# Reading a Helical Interface on a DjlA-like Domain, One Mutation at a Time

The target is a co-chaperone DjlA N-terminal domain-containing protein from an unclassified member of the Spirochaetota; the sequence shown may be only one domain of it. The binder is a minibinder of 68 residues.

Target sequence: MPKVLSHDEKVVLIGICRYVINSDGVVTDSELATMNQIAEEIGFDDYQKTFDESDRLITSIDDLQEKIDNLKKSSNQRKILEYAIQLSRCDACIKSDEVDIIVYAADSWDFDIKSLMK

Starting binder: SAENDFSLYLALSASKVKRNAKKKNIKEIVRKILAEIERFASKVEFGEEVKKQFESVKKFMEEILASN

The structures are computed models, and every effect on binding described here rests on a calculated interface score, not on a measurement.

The starting binder has three helices, and helix 1 provides most of the interface. Its L12 sits among the target's V99, I102, I113 and M117, a nonpolar patch. Nearby, the binder's L8 touches the target's S88, I94 and M117, while Y9 rests on M117 and A11 on I94 and K95.

Polar contacts surround this core. The binder's D5 forms a salt bridge with the target's R89, K16 forms one with D107, and S15 hydrogen-bonds to D100. The side chain of S7 hydrogen-bonds to the backbone of the target's I94. Helices 2 and 3 contribute less: E36 pairs with the target's K114, and E49 and Q53 lie against C93.

Each step below changes one binder residue in the incumbent, the best design so far. Before reading on from each mutation, try to predict its outcome.

## 1. L12Y

The first mutation is L12Y, in the middle of helix 1. The leucine touches the target's V99, I102, I113 and M117, all nonpolar. Tyrosine is larger, aromatic, and carries a polar hydroxyl.

The mutant comes out far behind in the prediction, so the starting design remains the incumbent. The model no longer gives a dependable placement for the binder, which leaves no new contacts to interpret. A likely reason is that the bulkier side chain does not fit where leucine did.

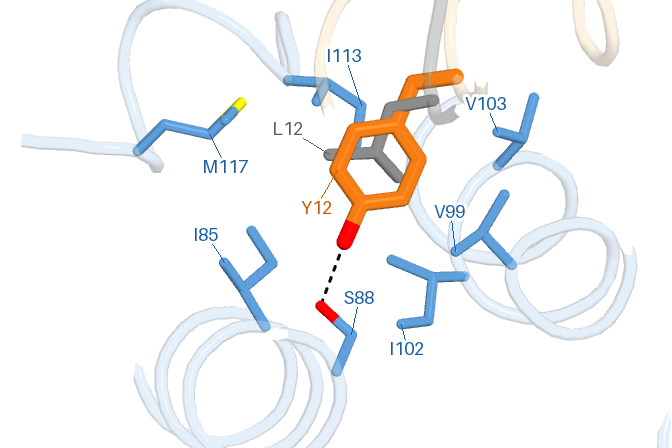
Close-up of L12Y, with the old side chain in gray, the new one in orange, and the target's I85, S88, V99, I102, V103, I113 and M117 in blue. Here and below, any dashes link polar atoms that lie close in one sampled model; the text goes by what most predictions agree on, which may be fewer bonds.

## 2. L8V

L8V acts one helical turn before L12. The leucine touches the target's S88, I94 and M117. Valine is still nonpolar but smaller, so this mutation trims the side chain without changing its character.

This is a predicted gain, and L8V is carried forward in the new incumbent. V8 touches the target's S88, R89 and M117. Elsewhere, the binder's K18 picks up salt bridges with the target's D97 and D100, while A11 loses its contact with K95 and E49 its contact with C93. The smaller side chain may simply fit better here, though the new charge pairs at K18 could also contribute.

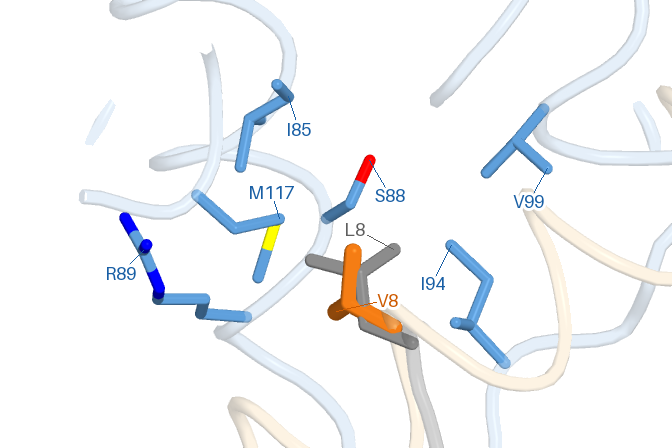
Close-up of L8V, with the target's S88, R89, I94, M117, I85 and V99.

## 3. L12F

The next mutation returns to the central leucine with L12F. In the incumbent, L12 touches the target's I85, V99, I102, I113 and M117. Phenylalanine is aromatic like tyrosine but has no hydroxyl, so it separates the effect of the ring from that of the polar group.

The result is a large predicted loss, and the incumbent stands. Again the binder has no reliable placement in the model. Since a purely nonpolar ring fares as badly as tyrosine, the size and shape of the ring are the likelier problem, rather than polarity alone.

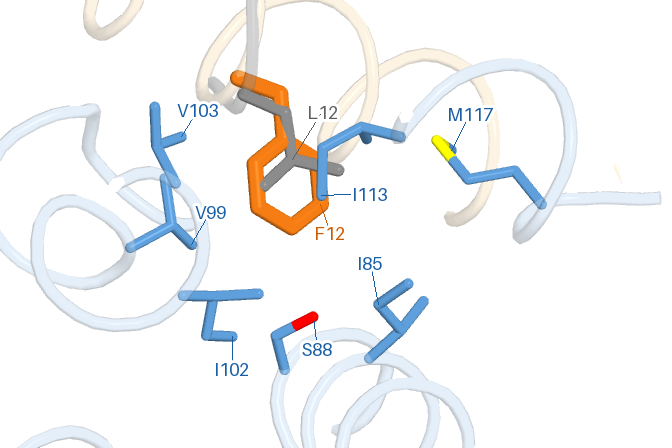
Close-up of L12F, with the target's I85, S88, V99, I102, V103, I113 and M117.

## 4. S15Q

S15 lies further along helix 1, where it hydrogen-bonds to the target's D100 and touches V103. S15Q substitutes a longer side chain that is also polar and uncharged.

The prediction barely moves, and the incumbent is kept. Q15 retains the hydrogen bond to D100 and the contact with V103, and it adds contacts with S96 and D100. Around it, the binder's R19 gains a salt bridge with D100, K18 loses its salt bridges with D97 and D100, and L12 no longer touches M117. Keeping a polar partner for D100 probably helps glutamine hold level, with the other changes roughly offsetting one another.

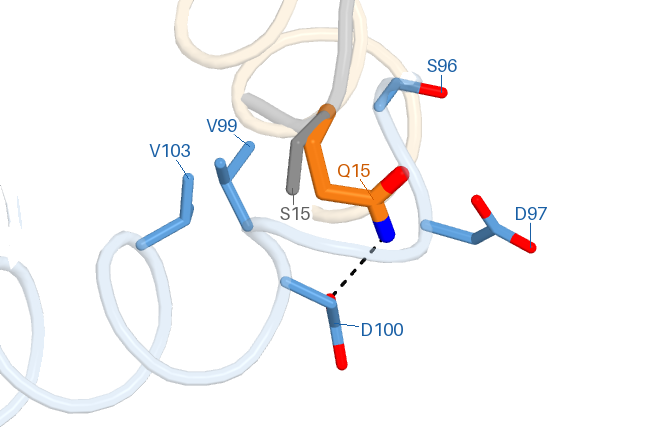
Close-up of S15Q, with the target's S96, D97, V99, D100 and V103.

## 5. V50E

V50E moves to helix 3, at the edge of the interface. The valine makes only marginal contact with the target's A92. Glutamate brings a negative charge and a longer side chain.

The two designs are predicted to be about equal, so V50 stays. E50 now reaches the target's C93, but the binder's Q53 gives up its own contact with that residue. One contact appears to replace another, which would fit the flat result.

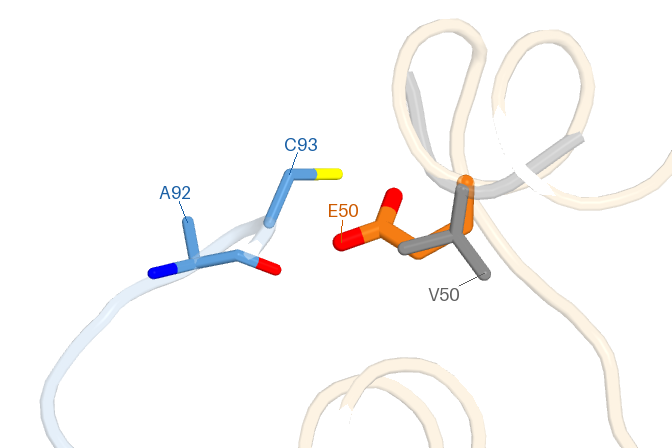
Close-up of V50E, with the target's A92 and C93.

## 6. A11L

A11 is on helix 1, where its small side chain rests on the target's I94. A11L keeps the position nonpolar but makes the side chain considerably larger.

The mutant comes out behind in the prediction, and alanine is retained. L11 reaches the target's S96 and V99 instead of I94. Meanwhile, N4 loses its hydrogen bond to the backbone of R89, and K18 loses both its hydrogen bond to S96 and its salt bridge with D97. The extra bulk probably disturbs a closely packed stretch, costing more in neighboring polar contacts than the added nonpolar surface returns.

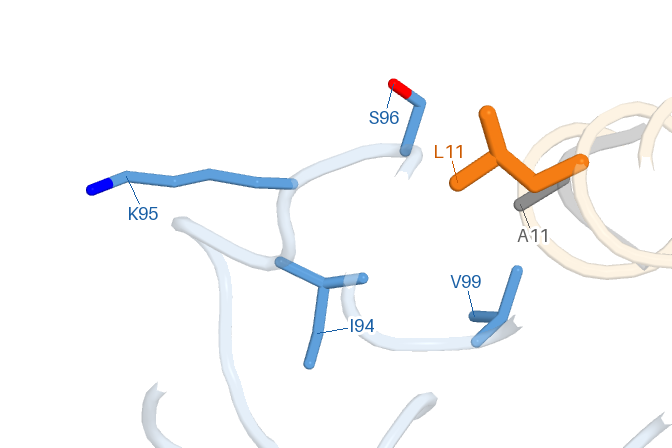
Close-up of A11L, with the target's I94, K95, S96 and V99.

## 7. K16M

K16 combines two roles on helix 1: it forms a salt bridge with the target's D107 and also touches V103 and I113. K16M removes the charge while keeping a long, flexible side chain.

Here the prediction shows no meaningful change, and the incumbent keeps its lysine. M16 holds on to V103 and I113 and adds K114. The binder's Y9 also gains K114, A11 gains V99, and R19 gains D107. The added contacts may make up for the lost charge pair, leaving either side chain acceptable in the model.

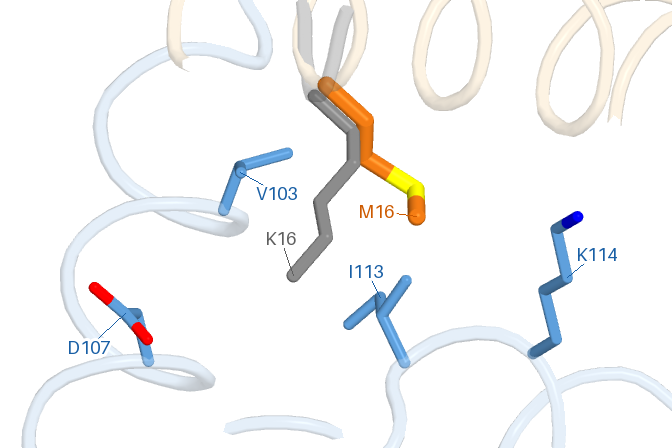
Close-up of K16M, with the target's V103, D107, I113 and K114.

## 8. V57T

V57T is on helix 3, at a position with no steady contact with the target. Threonine is close to valine in size but adds a hydroxyl.

The outcome is level with the incumbent, which goes forward unchanged. T57 makes no steady target contact either. The one recorded difference is distant: K18 loses its salt bridge with the target's D100. A position this far from the interface would be expected to have little direct influence on it.

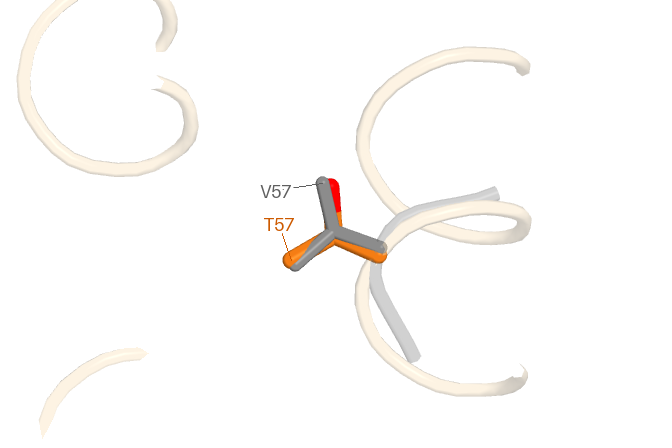
Close-up of V57T, where no target residue is close enough to be drawn.

## 9. L12I

L12I tests the central position with a side chain of the same composition as leucine but branched closer to the backbone. The incumbent's L12 touches the target's I85, V99, I102, I113 and M117.

Despite the close similarity, this is a large predicted loss, and L12 stays. I12 keeps V99 and I113 and gains V103, but misses I85, I102 and M117. The binder's Y9 gains K114, while K16 loses its salt bridge with D107. Isoleucine is just as greasy, so the likely issue is shape: its branching seems not to fill the same space.

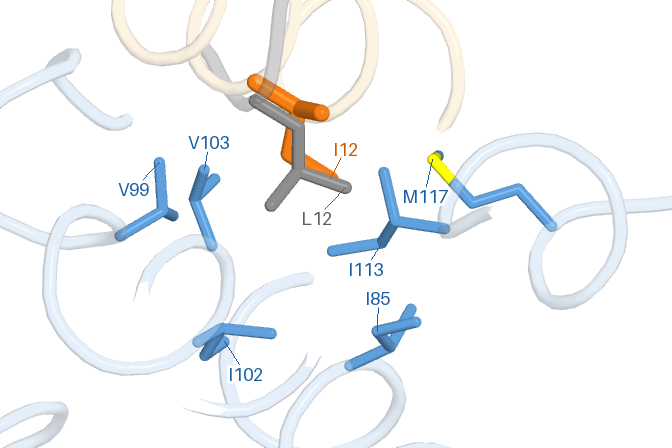
Close-up of L12I, with the target's I85, V99, I102, V103, I113 and M117.

## 10. S15V

S15V revisits the serine that hydrogen-bonds to the target's D100 and touches V103. Valine is somewhat larger and cannot form a side-chain hydrogen bond.

The mutant falls far behind in the prediction, leaving serine in place. V15 touches S96, D100 and V103, so it does not lack contact. What it lacks is the hydrogen bond to D100. K18 also loses its salt bridges with D97 and D100, while R19 exchanges its salt bridge with D107 for one with D100. Since glutamine held level here and kept the hydrogen bond, the loss of polarity beside an acidic residue is a plausible cause.

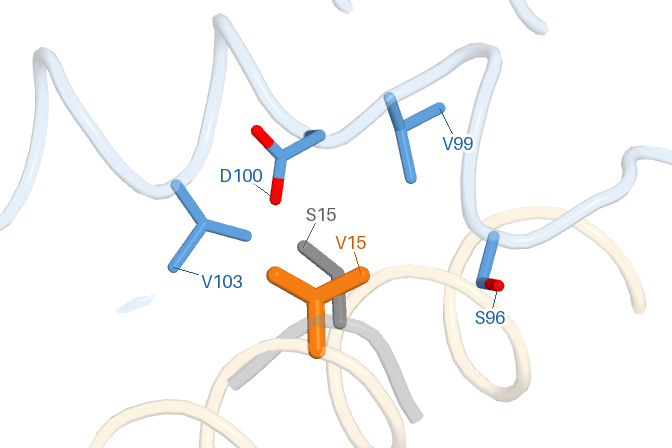
Close-up of S15V, with the target's S96, V99, D100 and V103.

## 11. L65I

L65I lies near the end of helix 3, where the leucine has no steady contact with the target. The mutation exchanges one nonpolar side chain for another of the same composition.

The prediction is essentially unchanged, and L65 remains. I65 has no steady target contact, and no contacts change elsewhere. With nothing altered at the interface, a flat result is unsurprising.

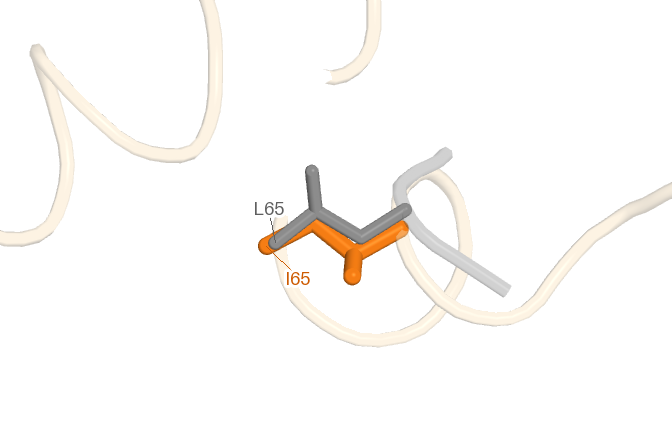
Close-up of L65I, where no target residue is close enough to be drawn.

## 12. A14E

A14 sits on helix 1, only grazing the target's S96. A14E replaces this small nonpolar side chain with a longer, negatively charged one.

The mutant comes out ahead in the prediction, so A14E joins L8V in the new incumbent. E14 makes fuller contact with S96. The binder's A11 regains K95 and L12 gains V103. K18 loses its salt bridges with D97 and D100, and R19 trades D107 for D100. A longer polar side chain suits a polar neighbor such as S96, but with so much rearranging nearby, the contacts do not settle where the gain comes from.

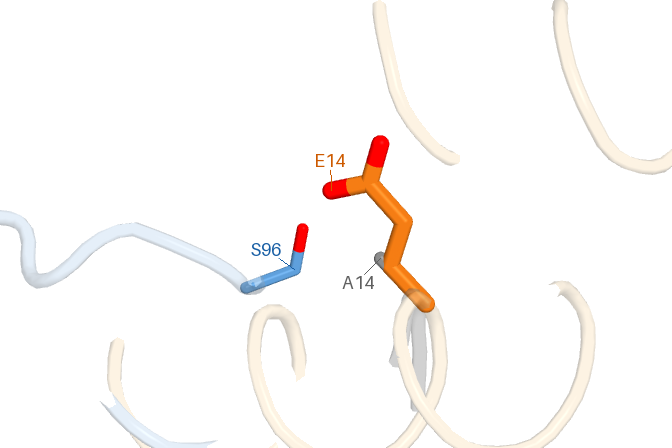
Close-up of A14E, with the target's S96.

## 13. E36A

E36A is on helix 2, where the glutamate lies against the target's K114. Alanine removes both the negative charge and most of the side chain.

The change is predicted to be neutral, and the incumbent keeps E36. A36 has no steady contact with the target. Although opposite charges face each other here, the pairing seems to add little, perhaps because it lies at the margin of the interface.

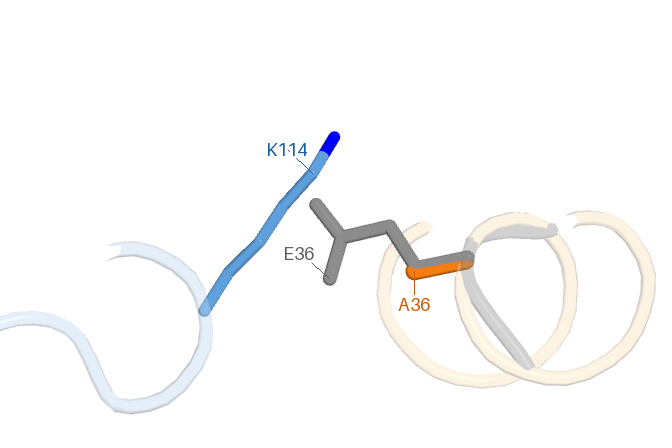
Close-up of E36A, with the target's K114.

## 14. L12A

L12A cuts the central side chain back to a single methyl group. In the incumbent, L12 touches the target's I85, V99, I102, V103 and M117.

A large predicted loss follows, and leucine is kept once more. A12 only grazes V99, V103 and I113. K16 also loses its contact with V103, and R19 its salt bridge with D100. The small side chain probably leaves the nonpolar patch poorly filled.

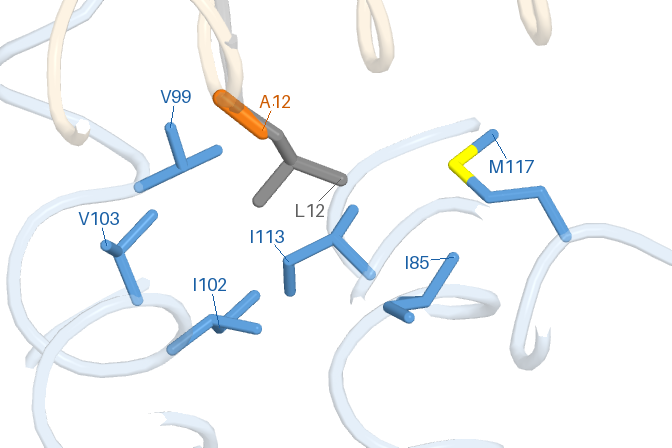
Close-up of L12A, with the target's I85, V99, I102, V103, I113 and M117.

## 15. R19I

R19 forms a salt bridge with the target's D100 and also lies against Y104. R19I swaps this long, positively charged side chain for a shorter nonpolar one.

The mutant trails the incumbent in the prediction, so R19 stays. I19 touches V103, but the salt bridge and the contact with Y104 are gone, and A11 loses K95. Giving up a positive charge close to the target's acidic residues is the likely cost.

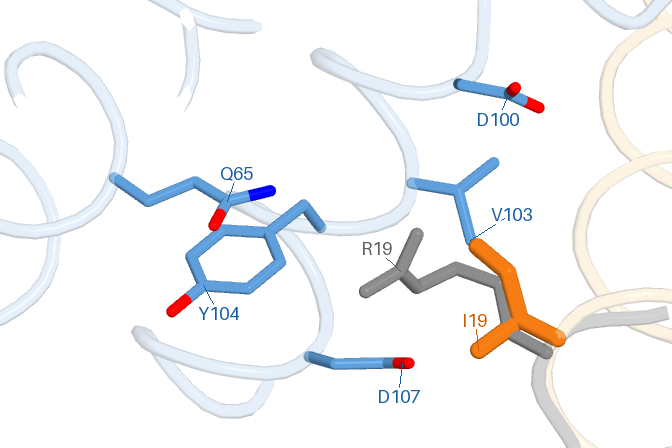
Close-up of R19I, with the target's Q65, D100, V103, Y104 and D107.

## 16. Y9F

Y9 sits on helix 1 against the target's I113, K114 and M117. Y9F keeps the aromatic ring and removes only the hydroxyl.

For so small an edit, the predicted loss is large, and the tyrosine is retained. The model offers no trustworthy placement for the mutant. The hydroxyl would seem to matter, yet the incumbent shows no hydrogen bond from Y9 to the target, so the contacts do not explain the result.

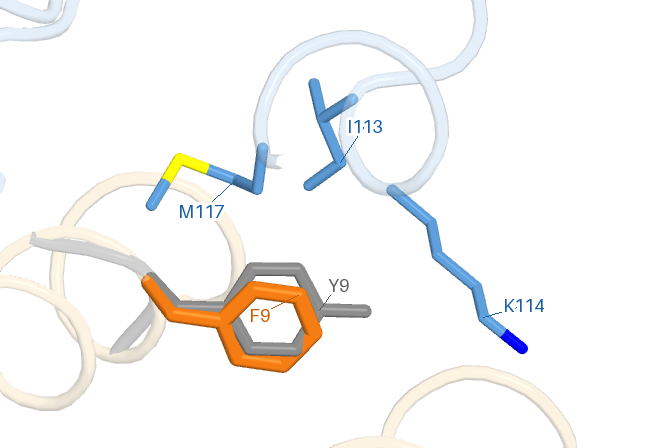
Close-up of Y9F, with the variant laid onto the earlier design's pose and the target's I113, K114 and M117 drawn.

## 17. Y9L

Y9L tests the same position without an aromatic ring. The tyrosine's contacts are again the target's I113, K114 and M117; leucine is smaller and entirely nonpolar.

This mutant also lands far behind in the prediction, and the incumbent is unchanged. The binder shifts on the target, and L9 touches I94 instead of Y9's former partners. A11 loses K95, and L12 loses I85 and V103. Leucine probably cannot cover the area that tyrosine does, though phenylalanine's failure shows that a ring alone is not enough.

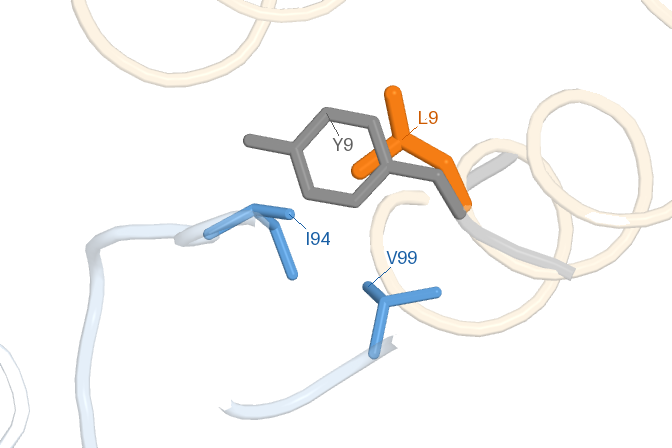
Close-up of Y9L, with the old binder laid onto the new pose and the target's I94 and V99 drawn.

## The final design

The best design overall is the incumbent from step 12, which carries L8V and A14E. Compared with the starting binder, it shows a large predicted gain.

Final binder: SAENDFSVYLALSESKVKRNAKKKNIKEIVRKILAEIERFASKVEFGEEVKKQFESVKKFMEEILASN

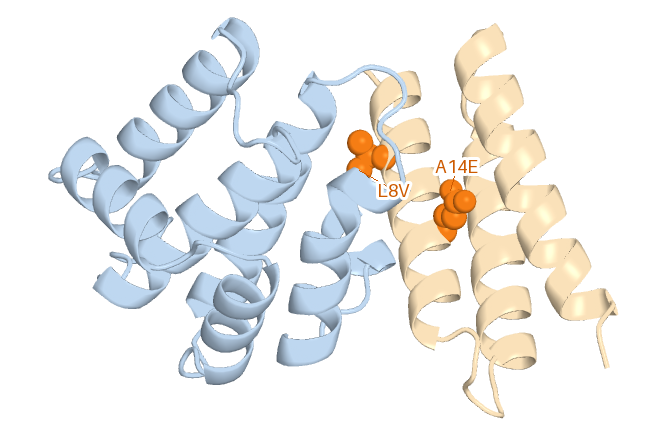
The whole final complex, with the target in pale blue, the binder in pale orange, and the side chains that differ from the start as orange spheres.

## What this target wants from a binder

The predictions favor a helix that places leucine at position 12, against the target's I85, V99, I102, V103 and M117. Aromatic rings, isoleucine and alanine all fare far worse there, so being nonpolar is not enough; size and shape appear to matter too. At position 8, a smaller nonpolar side chain, valine, is favored over leucine. Position 11 favors alanine over the bulkier leucine.

Position 9 favors tyrosine beside the target's I113, K114 and M117. Both phenylalanine and leucine lose heavily, although the reason for phenylalanine's loss remains open.

Toward the target's acidic residues, the predictions favor polar or positively charged side chains. Position 15 accepts serine or glutamine, both able to hydrogen-bond to D100, but not valine. Position 19 favors arginine over isoleucine. Position 16 is more forgiving, with lysine and methionine about equal. Glutamate at position 14, near S96, is favored over alanine, though its benefit cannot be traced to one contact.

The edge of the interface tolerates more. The single changes tried at positions 36 and 50, and at 57 and 65 away from the target, make little predicted difference. For a similar binder, the predictions favor protecting the core of helix 1, avoiding extra bulk at positions 11 and 12, and keeping polar partners near D100.